Substitutions in an antibody Fv against the transcriptional activator HlyU

Target, HlyU from Alphaproteobacteria: MAGFFSNLFGGGNKDGRPAPAETVEYNGYHITPEPLADGGQFRIAALIECDVGGERKSHQLIRADVLSDYDAAVEASLSKARQAIDQQGTALFD

Starting Fv: VH: QVQLVQSGAEVKKPGASVKVSCKASGYPFTNLLINWVRQAPRQGLEWMGMIFAGKGDTRYAQKFKDRVTMTRDTSTSTVYMELSSLRSEDTAVYYCARRRYTSSGKLAGYWGQGTLVTVSS VL: DIVMTQTPLSLSVTPGQPASISCRSSESLVDSYGYTALYWYLHKPGQPPQLLIYLVSKRASGVPDRFSGSGSGTDFTLKISRVEAEDVGVYYCMQSVQDPHTFGGGTKVEIK

The site centred on a target loop running from Asp65 to Asp69 and the helix after it, where acidic residues such as Asp71 and Glu75 lay among nonpolar ones. The light chain covered much of this stretch, while the heavy chain met the helix and the strand residues Ala37 and Phe42. Binder residues carry H: (heavy) or L: (light) and are numbered sequentially along each chain; unprefixed residues are the target's. Nothing was tested at the bench, so all structures and effects on binding here are computed predictions.

Round 1. L:Lys58 to Arg, in CDR-L2, was predicted to be neutral, and the starting design stayed. Arginine kept lysine's contact with Glu75 and added a salt bridge in a shifted pose, with no evident advantage.

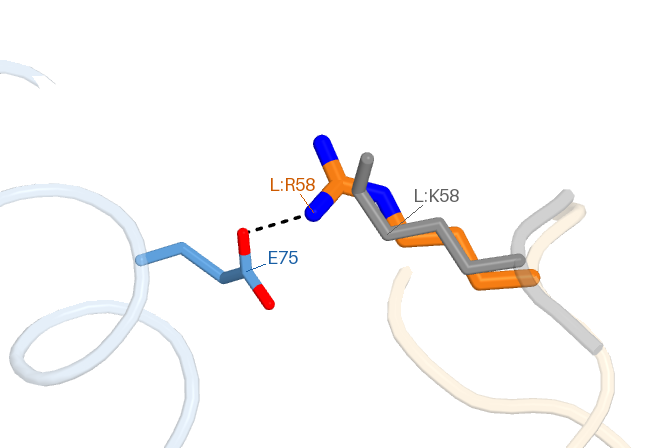
L:Lys58 to Arg beside Glu75, with the old side chain gray, the new one orange and target residues blue. The close-ups each come from a single predicted structure, whose polar contacts are dashed; the discussion ignores those that don't recur across predictions.

Round 2. H:Tyr101 to Leu, in CDR-H3, was predicted to be strongly beneficial and gave the best design so far. Tyrosine had rested against Val74 and Leu78, whereas leucine sat among Val24, Pro33 and Val74. A smaller, branched side chain probably fitted this nonpolar patch better. Elsewhere, H:Phe52 gained contact with Tyr70, and L:Tyr39 lost Asp71.

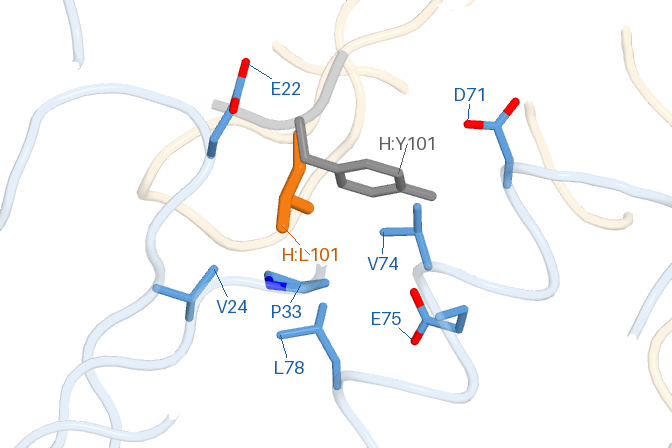
H:Tyr101 to Leu among Val24, Pro33, Val74 and Leu78.

Round 3. H:Ser103 to Ile, further along CDR-H3, was predicted to be deleterious and was dropped. Both residues only grazed the target around Thr23 and Val24. The pose moved, but these faint contacts did not explain the loss.

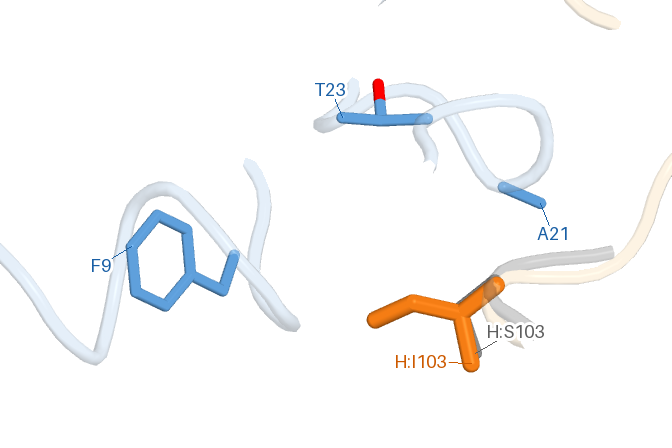
H:Ser103 to Ile near Phe9, Ala21 and Thr23.

Round 4. For H:Ser103 to Asp, the prediction was neutral, so serine remained. Although the pose moved again, aspartate brushed Ala21, Thr23 and Val24 as lightly as serine had, and its charge found no partner.

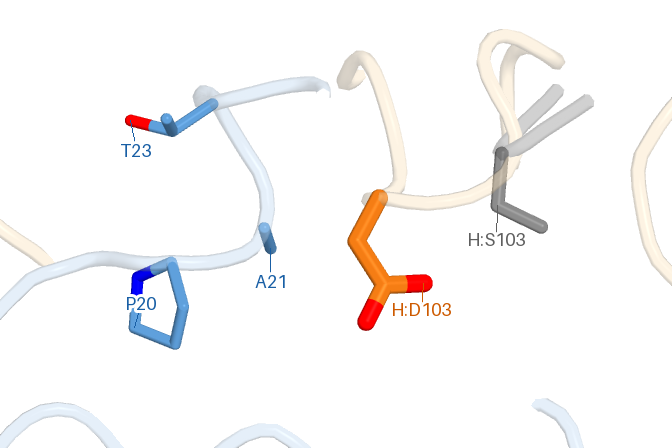
H:Ser103 to Asp near Pro20, Ala21 and Thr23.

Round 5. Three CDR-L1 substitutions, L:Asp31 to Ile, L:Tyr33 to Leu and L:Tyr39 to Arg, were together predicted to be beneficial and were carried forward. Isoleucine settled against Leu67, which aspartate had hardly reached. Leucine kept Asp65 and Leu67 but gave up Ile44 and Ala76. Arginine replaced a hydrogen bond to Asp69 with salt bridges to Asp69 and Asp71. Either nonpolar packing or charge pairing could have helped, and this round could not separate them.

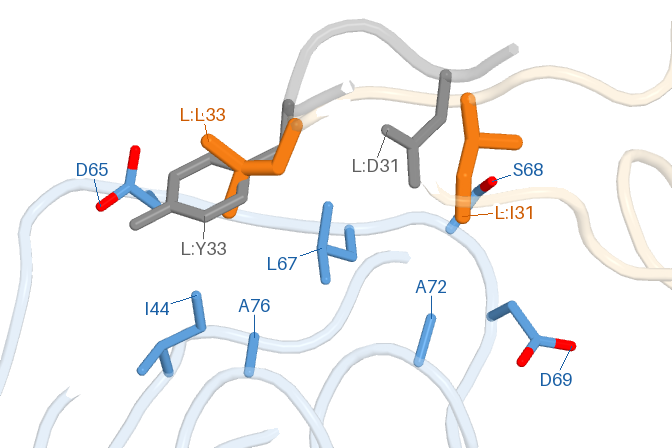
L:Tyr33 to Leu and L:Asp31 to Ile around Ile44, Asp65, Leu67 and Ala76.

Round 6. The combination of H:Pro28 to Val, H:Phe52 to Gly and L:Tyr35 to Leu was predicted to be deleterious and was discarded. Valine lost only a glancing CDR-H1 contact, while glycine removed the CDR-H2 ring that had covered Ala37. In CDR-L1, tyrosine had spanned Leu67, Ala72, Glu75 and Ala76, but leucine reached only Ala72. Losing one or both aromatic surfaces was the likely cost.

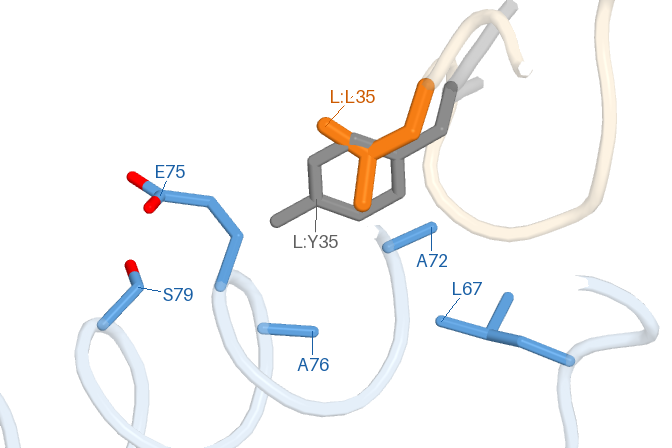
L:Tyr35 to Leu beside Leu67, Ala72, Glu75 and Ala76.

Round 7. Returning L:Arg39 to Tyr was predicted to be neutral, and arginine stayed. A hydrogen bond and packing against Asp69 stood in for the salt bridges to Asp69 and Asp71. This suggested that the gain in round 5 had not depended on the added positive charge.

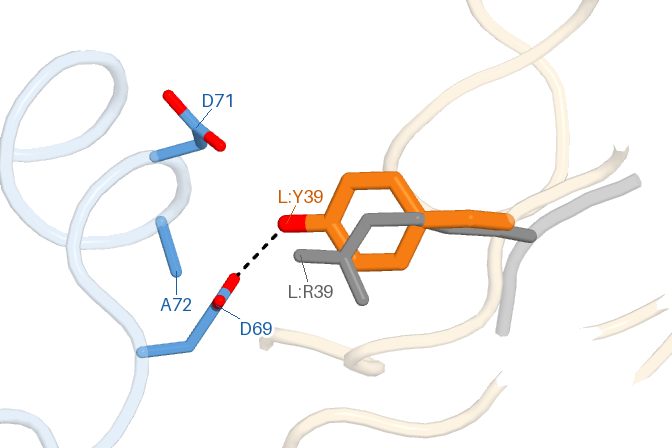
L:Arg39 to Tyr beside Asp69, Asp71 and Ala72.

Round 8. H:Arg99 to Lys, in CDR-H3, had a neutral predicted effect and was not adopted. Both side chains lay against Asp71 and formed a salt bridge with it, so either cation seemed to serve.

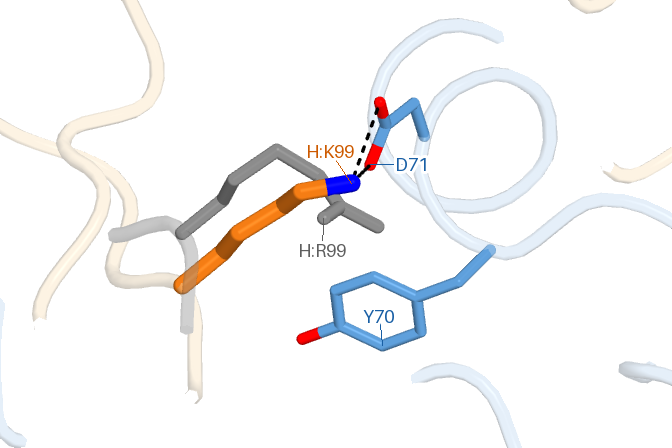
H:Arg99 to Lys next to Tyr70 and Asp71.

Round 9. Together, L:Leu33 to Lys, L:Arg39 to Asn and L:Leu55 to Pro were predicted to be strongly deleterious, and none was kept. Lysine added contact with Ile44 and a salt bridge to Asp65, but came close to the like charge of Lys80. Asparagine lost Asp69 and Asp71, and proline in CDR-L2 lost Ala72 and Glu75. The pose shifted, and both repulsion and a looser hold on the helix may have contributed.

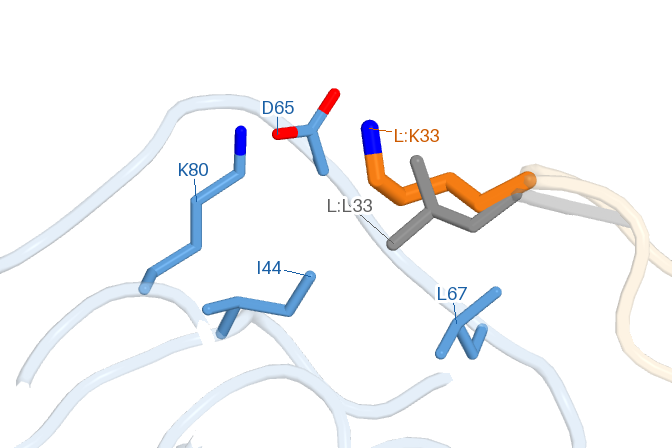
L:Leu33 to Lys near Ile44, Asp65, Leu67 and Lys80, with the old binder laid onto the new pose.

Round 10. L:Leu33 to Arg, L:Tyr35 to Phe and L:Leu55 to Tyr were predicted to be strongly deleterious as a set, leaving the best design so far unchanged. Arginine, like lysine, paired with Asp65 but approached Lys80. Phenylalanine kept the helix contacts and lost Leu67. The new tyrosine hydrogen-bonded to the backbone of Asp71 and Ala72 but left Glu75. In the altered pose, H:Leu101 also lost a contact it had acquired with Leu78. The added polar bonds apparently could not offset the disruption.

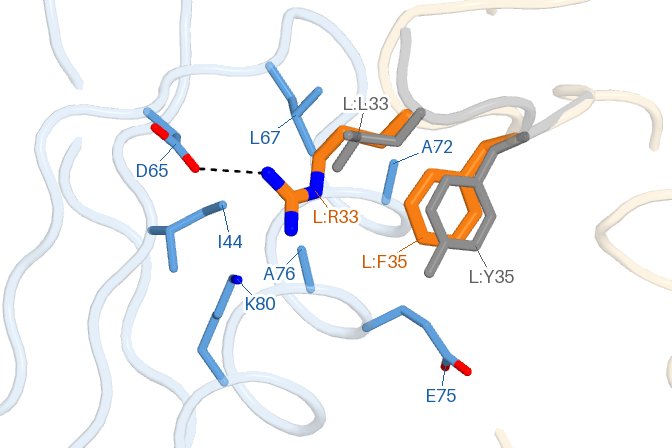
L:Leu33 to Arg and L:Tyr35 to Phe near Asp65, Leu67, Glu75 and Lys80, with the old binder laid onto the new pose.

Round 11. With H:Leu101 to Tyr, L:Leu33 to Asp and L:Val97 to Leu, the prediction was deleterious, and the set was dropped. Tyrosine still reached Glu22 and Pro33 but lost Val24, Val74 and Leu78, consistent with round 2. Aspartate kept Leu67 and lost Asp65, perhaps through repulsion. In CDR-L3, the backbone hydrogen bond from position 97 to Ser68 disappeared. The pose also moved, and no single substitution could be blamed.

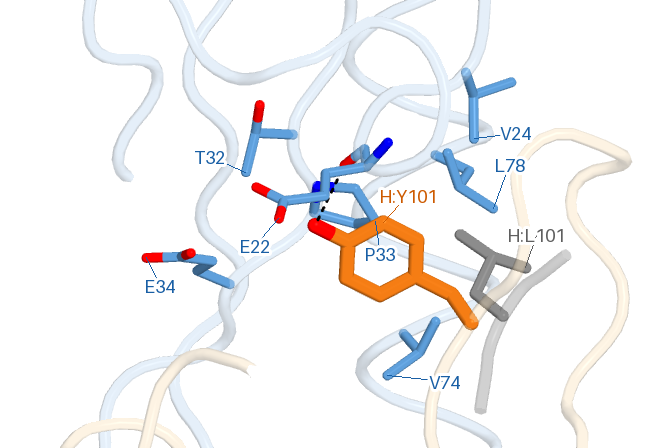
H:Leu101 to Tyr among Glu22, Val24, Pro33, Val74 and Leu78.

Round 12. H:Pro28 to Thr, H:Phe52 to Tyr and H:Arg100 to Ser were jointly predicted to be neutral and were not retained. Threonine lost proline's marginal contacts, tyrosine preserved the ring against Ala37, and serine in CDR-H3 only skimmed Glu22, where arginine had packed. That packing appeared dispensable in this combination.

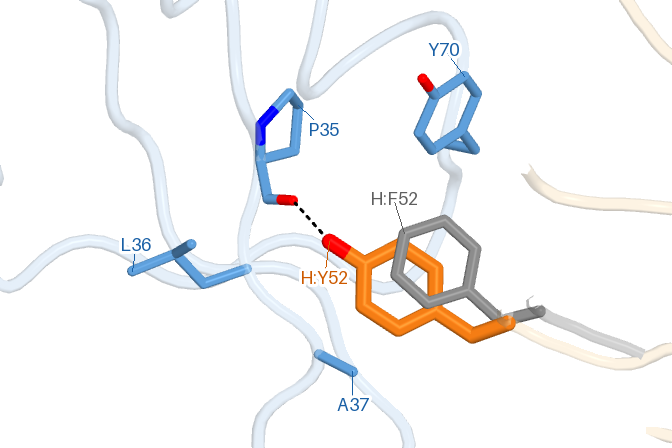
H:Phe52 to Tyr beside Pro35, Leu36, Ala37 and Tyr70.

Round 13. H:Gly54 to Asn, H:Arg99 to His and L:Ile31 to Asp were predicted to be beneficial together, and all entered the best design so far. Neither residue at H:54 made steady target contact. Histidine stayed against Asp71 with a hydrogen bond in place of the salt bridge, and aspartate met Leu67 as isoleucine had. As the pose shifted, H:Arg59 regained hydrogen bonds to Ser68 while L:Val97 lost its own. The contacts did not single out a cause.

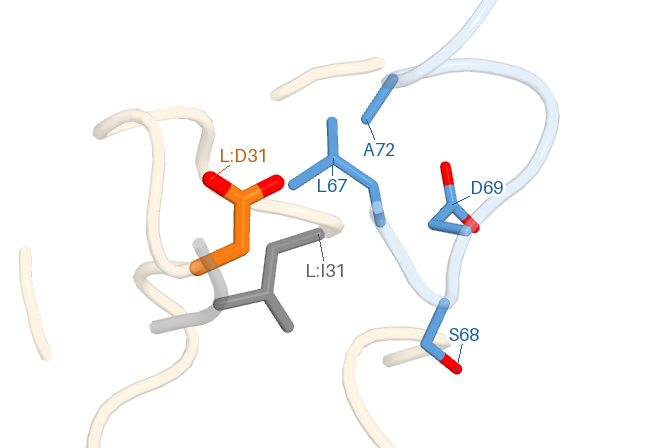
L:Ile31 to Asp beside Leu67, Ser68, Asp69 and Ala72.

Round 14. Combining H:Met50 to Ile, H:Arg59 to Tyr and L:Tyr35 to Val was predicted to be strongly deleterious, so the set was rejected. In CDR-H2, isoleucine still touched Phe42, but tyrosine lost arginine's hydrogen bonds to Gly40 and Ser68. Valine scarcely reached Ala72, where the ring had covered Ala72, Glu75 and Ala76. Either loss could have mattered, and the second echoed round 6.

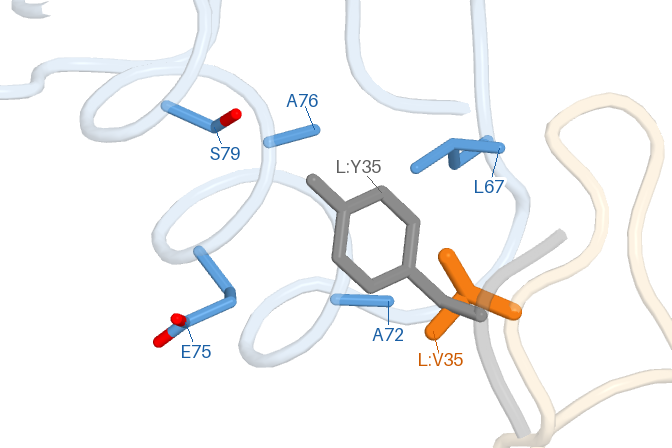
L:Tyr35 to Val beside Leu67, Ala72, Glu75 and Ala76.

Round 15. L:Asp31 to Met was predicted to be neutral, and aspartate stayed. Methionine extended the contact from Leu67 to Ser68, Asp69 and Ala72. However, the pose moved and H:Arg59 lost its bonds to Ser68, so gains and losses may have cancelled.

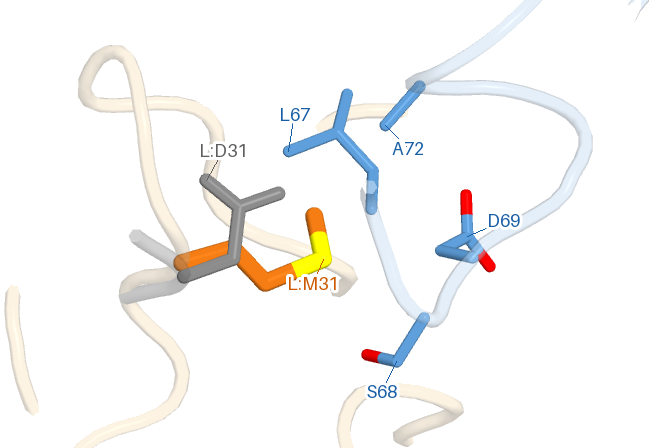
L:Asp31 to Met near Leu67, Ser68, Asp69 and Ala72, with the old binder laid onto the new pose.

The best design overall came from round 13 and was predicted to be far better than the start, with a confidently modelled interface. It carried H:Gly54 to Asn, H:Arg99 to His, H:Tyr101 to Leu, L:Tyr33 to Leu and L:Tyr39 to Arg.

Final Fv: VH: QVQLVQSGAEVKKPGASVKVSCKASGYPFTNLLINWVRQAPRQGLEWMGMIFANKGDTRYAQKFKDRVTMTRDTSTSTVYMELSSLRSEDTAVYYCARHRLTSSGKLAGYWGQGTLVTVSS VL: DIVMTQTPLSLSVTPGQPASISCRSSESLVDSLGYTALRWYLHKPGQPPQLLIYLVSKRASGVPDRFSGSGSGTDFTLKISRVEAEDVGVYYCMQSVQDPHTFGGGTKVEIK

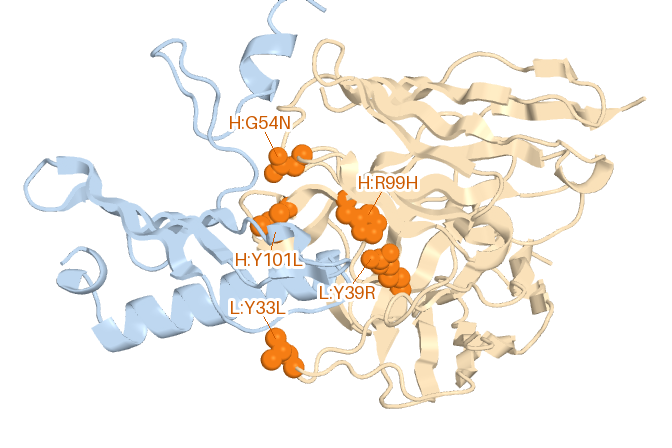
The final complex, with the target pale blue, the binder pale orange and side chains that differ from the start as orange spheres.

Against this target, the predictions most clearly favored leucine over tyrosine at H:101, in the patch formed by Val24, Pro33, Val74 and Leu78. The acidic pair Asp69 and Asp71 accepted either cations or hydrogen-bond donors: arginine or tyrosine at L:39, and arginine, lysine or histidine at H:99. L:31 tolerated varied side chains.

On the less direct evidence of combined substitutions, the predictions favored aromatic rings at L:35 and H:52, arginine at H:59 to reach Gly40 and Ser68, and leucines at L:33 against Leu67 and at L:55 against the helix. Designs with a charge at L:33, a smaller aliphatic residue at L:35, or proline or tyrosine at L:55 all fared worse, as did isoleucine alone at H:103. Overall, the predictions favored preserving close packing over adding salt bridges to this acidic surface.